Designing a minibinder against a Verrucomicrobiae PIN domain

The binder covered a mostly helical face of a PIN domain-containing protein from Verrucomicrobiae, where hydrophobic side chains lay among charged ones beside a short loop. All structures and binding effects described here were computed, and only experiments could confirm them.

Target sequence: MNALIDTNVIVDVLTGRAPFFGDSSRVLDHAERGDYVAWVCATTVTTVFYLTRRHLGAEATVERIKDLTSICTVAPVNKAVIDSALESSFADFEDAVLHYSALIAGADCIVTRNEGDFRESSLLIYSPAQFLAALSQKMSESGVGKRLLD

Starting binder, 70 residues: DEDTPDDEGLPPEERAGNREPRRMLAAARPVYHELRALARRDGPAAAQRALERLSFVERVLVDIADVLEN

Predicted structure:
Amino acid sequence: MNALIDTNVIVDVLTGRAPFFGDSSRVLDHAERGDYVAWVCATTVTTVFYLTRRHLGAEATVERIKDLTSICTVAPVNKAVIDSALESSFADFEDAVLHYSALIAGADCIVTRNEGDFRESSLLIYSPAQFLAALSQKMSESGVGKRLLD
Amino acid sequence: DEDTPDDEGLPPEERAGNREPRRMLAAARPVYHELRALARRDGPAAAQRALERLSFVERVLVDIADVLEN
């Protein structure tokens, strides 16, 4: 399973924001354990830096972003992504960029607190809680021995 | 999003309430102070190595604890 983690999920963890921290931190715990392939959009990295710097200071923020990019793969934002986002019907340009970055990365879903912002997306859109439920189900199924006859 | 009335089928430590930021920070505060003591005693490199043994979320909570203490 490949999931692109939206900016708001990451910021909620780095700032300790209730009530979202609990589920969002579990999403990142699972990424660190390798239970799924986590992606972050390249624009998310820059946004997280500027938003988190005000909470943790620049030095700590750089260190946590290094950690984040060791857990998550950075999804590219190239000309093709930008061109697609500019041609899209998304209401929010940054959400369009995240969507097309997710597509080029080969993500199966996007994890976000703001599911409605991605209603134009062709990908599955999960809240953190919905993603954890889907991941838990998939891990339970893979815990059963795979039949070679399939 | 399925609205689960509560998480009764989960162990207490896995219920949503058990990951409240205040509770998580309370657990991180002793770790933060231990890291500070280690830095004073054995230098910042020793504290950095100890920090690297924590999970990502634990490192974040230690950073937040540092902000709140100062």
């Amino acid at each position: 399973m490949n999931a692109l983690i939206d900016t708001n999920v990451i910021v909620d963890v780095l700032t300790g924001r209730a009530p979202f921290f609990g589920d969002s931190s579990r999403v990142l715990d699972h990424a660190e354990r390798g239970d799924y392939v986590a992606w972050v959009c390249a624009t998310t990295v820059t946004t997280v830096f500027y938003l988190t710097r005000r909470h943790l200071g620049a030095e700590a923020t750089v260190e946590r972003i290094k950690d984040l990019t060791s857990i998550c793969t950075v999804a590219p934002v190239n000309k093709a992504v930008i061109d697609s986002a500019l041609e899209s019907s998304f209401a929010d340009f940054e959400d369009a960029v995240l969507h097309y970055s997710a597509l080029i990365a080969g993500a199966d879903c996007i994890v976000t607190r703001n599911e409605g912002d991605f209603r134009e997306s062709s990908l599955l859109i999960y809240s953190p809680a919905q993603f954890l439920a889907a991941l838990s189900q998939k891990m339970s199924e893979s815990g059963v021995g795979k039949r070679l006859l399939d | 999003d399925e609205d689960t009335p509560d998480d009764e089928g989960l162990p207490p430590e896995e219920r949503a309430g058990n990951r409240e930021p205040r509770r998580m920070l309370a657990a991180a505060r002793p770790v933060y102070h231990e890291l500070r003591a280690l830095a004073r005693r054995d230098g910042p490199a020793a504290a950095q190595r100890a920090l690297e043994r924590l999970s990502f979320v634990e490192r974040v909570l230690v950073d937040i604890a540092d902000v709140l203490e100062n």

The binder's first helix lay against the loop around target A18 and the neighbouring target F21. Its third helix set F56 among target L14, L28, L68 and I71, while R59 and D63 paired with target D67 and R64, respectively. Residues belong to the binder unless marked as the target's.

The first variant combined P21->Y in the first helix with E52->R in the second. The proline had rested against target G16, A18 and F21, while E52 had no stable contact. Predicted affinity was much higher, and this became the parent, the design on which further mutations were made. Y21 kept the proline's neighbours and R52 made no lasting contact. Elsewhere, E20 gained a salt bridge to target R26 and R19 lost its bridge to target D29. The larger ring probably covered the loop better, although neither mutation was tested alone.

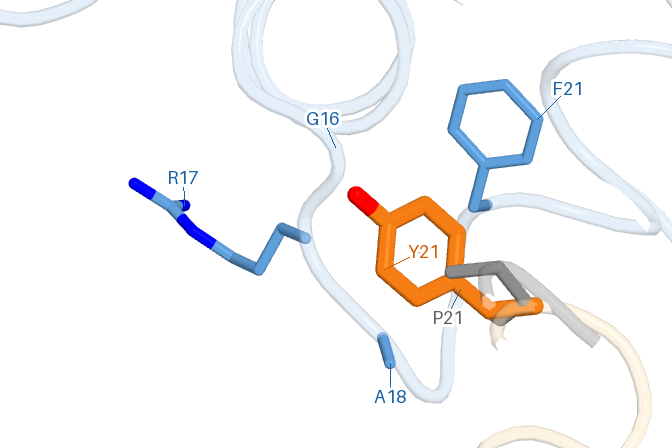
P21->Y beside target G16, A18 and F21, with the old side chain gray, the new one orange and target residues blue. The close-ups each come from a single predicted structure, whose polar contacts are dashed; the discussion ignores those that don't recur across predictions.

Next came E14->I, E20->R, F56->L and V67->L. E14 had touched target P19, E20 target R26, F56 the hydrophobic patch, and V67 target L56. The variant ranked lower. R20 paired with target D23 instead, the leucine at 56 no longer reached target L28, R64 or L68, and position 67 lost its contact. Thinner packing may have contributed.

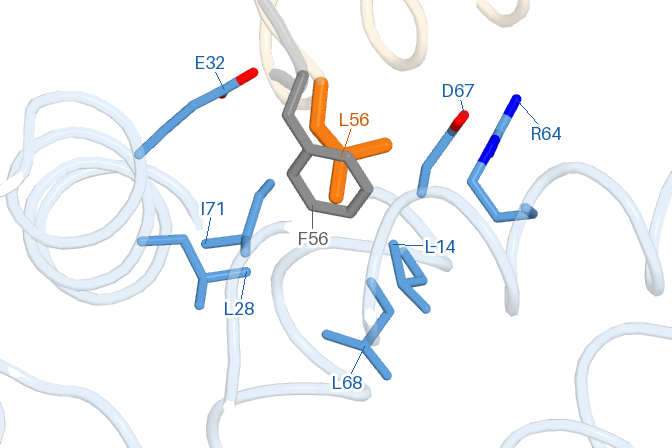
F56->L among target L14, L28, L68 and I71.

N18->R and V67->A changed residues lying against target P19 and L56, respectively. Predicted affinity was about the same, and the parent was kept. R18 also reached target A18, while A67 only grazed target H55 and L56, so small gains and losses may have cancelled.

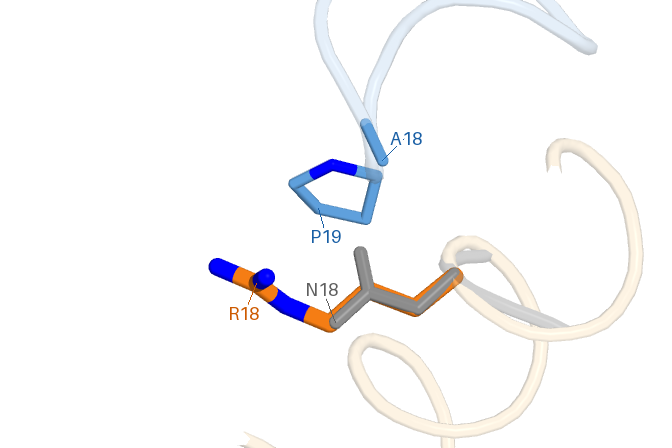
N18->R beside target A18 and P19.

E14->L and Y21->L, both facing the target loop, were combined with V57->L and D63->E. V57 had sat against target F21, S25 and D29, and D63 against target L56 and R64. This was a much poorer predicted binder and could not be placed reliably. Even conservative lengthening at 57 or 63 might have spoiled the fit, as might losing the tyrosine.

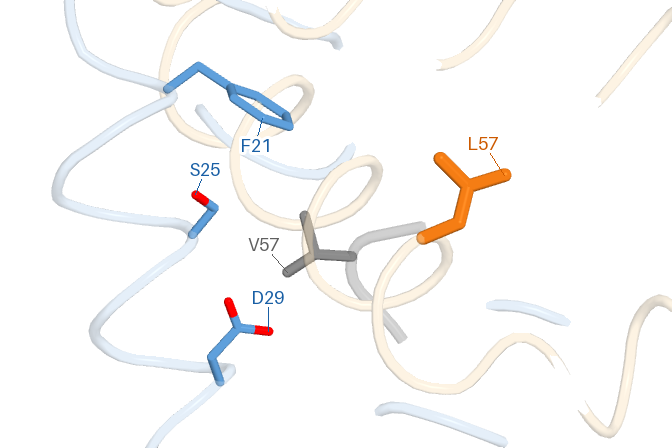
V57->L laid onto the parent's pose, with target F21, S25 and D29.

E14->W and E20->W replaced the partners of target P19 and R26, alongside V57->A near target S25 and V60->I, where valine had touched target V13, L14 and R64. The predicted effect was strongly negative. The binder shifted, the bridge to target R26 disappeared, A57 retained only target F21, and Y21 left target A18 and F21. Redistributing bulk seemed to have unsettled both contacting helices.

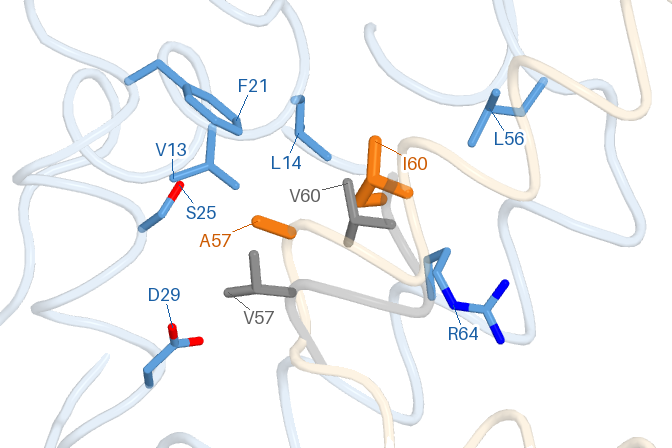
V60->I and V57->A with target V13, L14, F21, S25 and R64.

Another variant carried E8->I, L51->F, A65->V and D66->H. Of the old residues, only L51 had reached the target, brushing its R64. This ranked higher and became the parent, with all four mutations carried forward. F51 now lay against target R64, while the other three still made no stable contact. Aromatic rings pack well against arginine, making F51 the plausible but unproven source of the gain.

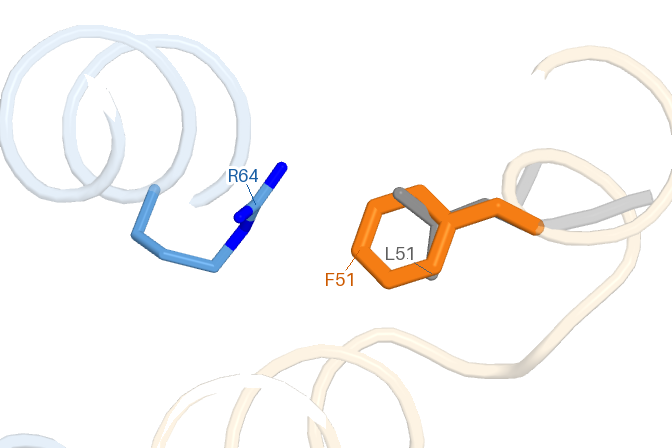
L51->F beside target R64.

E20->F, Y21->N, V57->G and D63->N altered the salt-bridge partners of target R26 and R64 and residues flanking target F21. Together they were predicted to impair binding severely, and no dependable pose emerged. Lost charge pairing, lost packing and a flexible glycine within a helix were all possible causes.

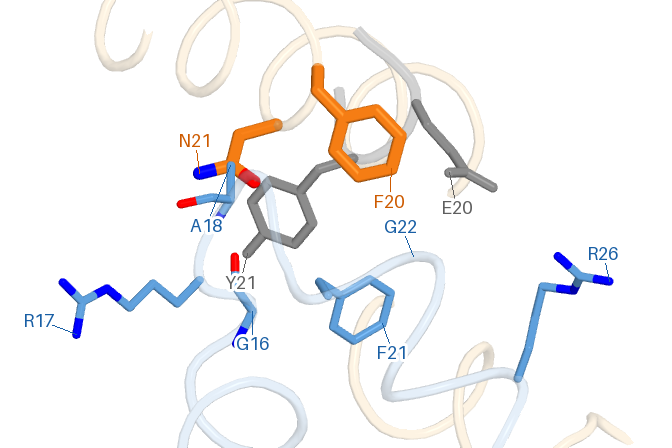
Y21->N and E20->F with target G16, A18, F21 and R26.

R52->S was paired with F56->M. In this parent, R52 bridged to target D67 but also lay near the like-charged target R64, and F56 occupied the hydrophobic patch. The predicted effect was roughly neutral, so the parent stayed. S52 made no stable contact, and M56 kept target D67, L68 and I71 while losing target L14 and L28. A flexible hydrophobic chain apparently sufficed, and removing R52 may have traded an attraction against a repulsion.

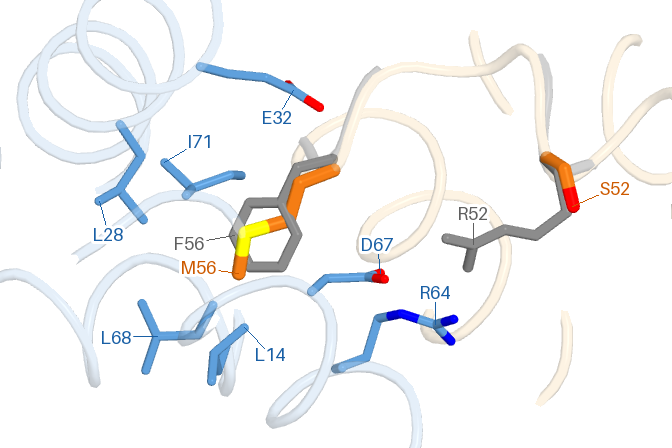
F56->M and R52->S with target R64, D67, L68 and I71.

F51->A and F56->L removed the rings lying on target R64 and in the hydrophobic patch. The variant ranked about level with the parent and was not adopted. A51 lost contact, while the leucine touched the same residues as the methionine had. The contacts did not explain this tolerance, which cast doubt on crediting F51 for the earlier gain or blaming F56->L alone for the earlier decline.

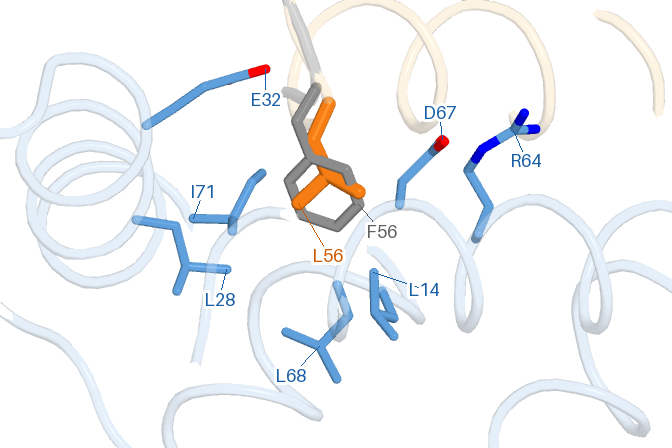
F56->L with target E32, D67, L68 and I71.

V57->L, R59->N, V60->S and I64->K all fell in the third helix. The valines had covered target residues including F21 and L14, R59 had bridged to target E32 and D67, and I64 had skimmed target V13, G16 and L56. Predicted affinity was far lower, with no reliable placement. Polar side chains facing a hydrophobic surface, together with the loss of the arginine, offered a likely explanation.

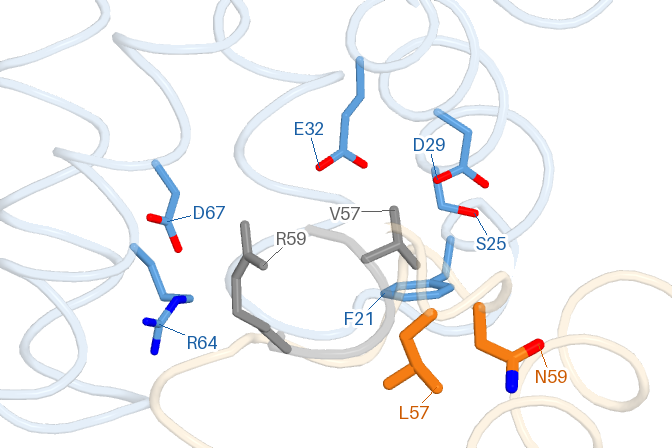
V57->L and R59->N laid onto the parent's pose, with target F21, S25, E32 and D67.

G17->Y, E20->Q, M24->I and F56->G came next. G17 had lain just within reach of target A18 and P19, E20 had paired with target R26, M24 had touched target F21, and F56 had filled the patch. The result was a far poorer predicted binder whose position was uncertain. Unlike leucine or methionine, glycine offered the patch no side chain, which may have compounded the changes in the first helix.

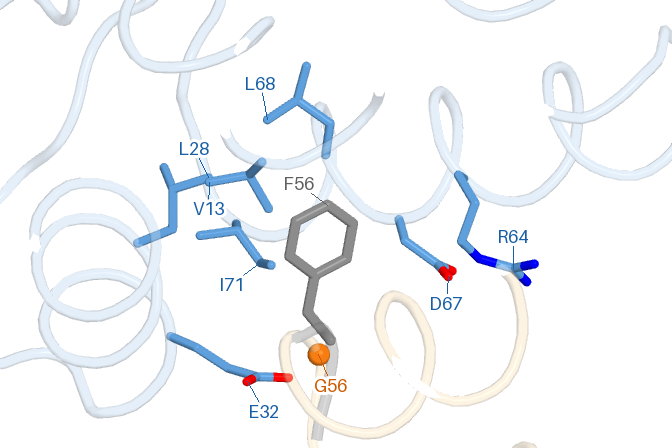
F56->G laid onto the parent's pose, with target L28, L68 and I71.

M24->I and L61->E changed neighbours of target F21, while R59->N and D63->W replaced the charged partners of target E32, D67 and R64. The variant ranked far lower. I24 and E61 still touched target F21, but N59 and W63 formed no salt bridges. Those losses, and a carboxylate pressed against a nonpolar ring, were probably costly.

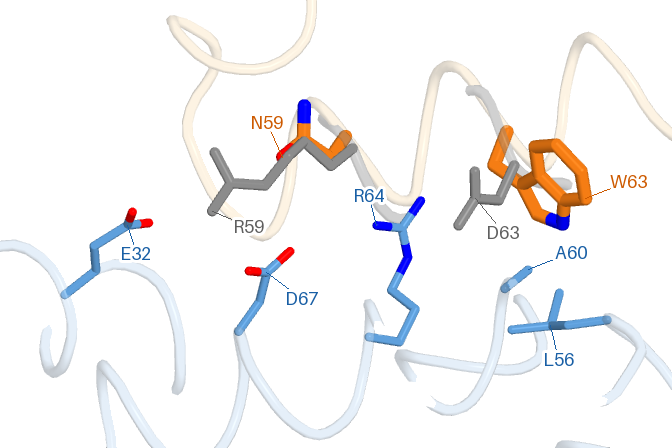
D63->W and R59->N with target E32, L56, R64 and D67.

E20->Q and Y21->H, at the contacts with target R26 and the loop, were joined by S55->E and F56->N. S55 had lightly touched target D29 and E32, beside F56 in the patch. The predicted effect was sharply negative. The binder adopted a different pose, with Q20 and H21 disengaged, E55 hydrogen-bonded backbone to backbone with target L14, and N56 against target L56. A polar amide presumably suited the original patch poorly.

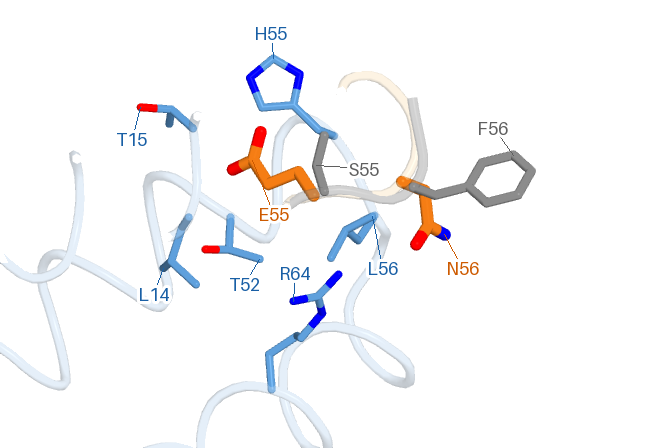
F56->N and S55->E near target L14 and L56, with the parent laid onto the new pose.

E14->D, V57->I, R59->N and I64->V followed. E14 had touched target P19 and F20, V57 the surface around target S25, and R59 target E32 and D67, while I64 made only glancing contact. These mutations were predicted to impair binding greatly. The pose shifted, and none of the new residues held a stable contact. R59->N was the largest chemical change, although the extra bulk at 57 may also have mattered.

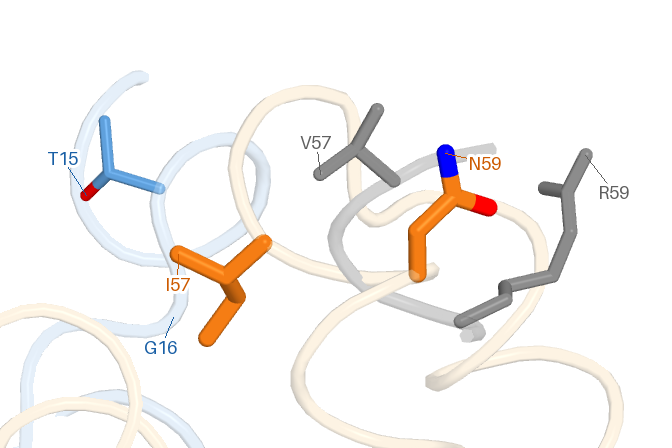
V57->I and R59->N with target T15 and G16, the parent laid onto the new pose.

R52->H, R59->N and D63->Q replaced residues paired with target D67, E32 and R64, and V67->Q changed a neighbour of target L56. Predicted affinity was much lower. The new side chains merely brushed the target, suggesting that neutral polar groups could not stand in for the charged ones.

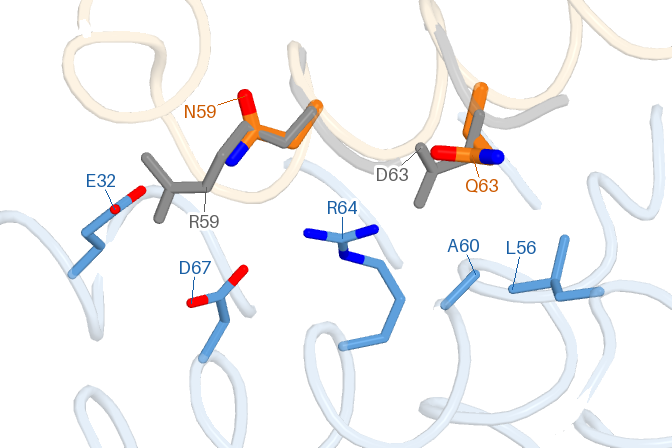
R59->N and D63->Q with target E32, A60, R64 and D67.

D6->A in a loop and Q48->R in the second helix changed residues with no stable target contact. The ranking was essentially unchanged, and the parent was retained. Neither new residue engaged the target, which probably accounted for the result.

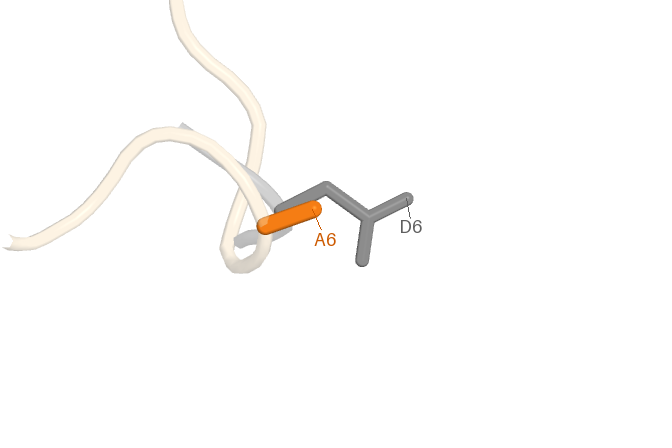
D6->A, with no target residue near enough to be drawn.

The best design was therefore the sixth variant, a far better predicted binder than the start, with a confidently modelled interface. It carried E8->I, P21->Y, L51->F, E52->R, A65->V and D66->H.

Final binder: DEDTPDDIGLPPEERAGNREYRRMLAAARPVYHELRALARRDGPAAAQRAFRRLSFVERVLVDIVHVLEN

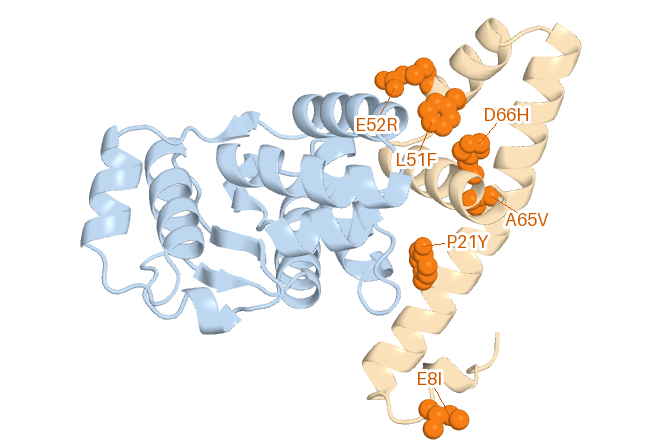
The final complex, with the target pale blue, the binder pale orange and side chains that differ from the start as orange spheres.

Because mutations always came in groups, preferences at single positions remained inferences. The predictions favored tyrosine at 21 against the target loop, nonpolar M24 and L61 around target F21, and compact valines at 57 and 60. Position 56 called for a sizeable hydrophobic side chain, with phenylalanine, methionine and, in one setting, leucine all serving. Around this core, they favored complementary charges: E20 for target R26, R59 for target E32 and D67, and D63 for target R64. Positions 51 and 52 were more forgiving. The predictions argued against neutralizing the charges at 20, 59 and 63, resizing the central valines, or putting glycine or polar residues into the hydrophobic contacts.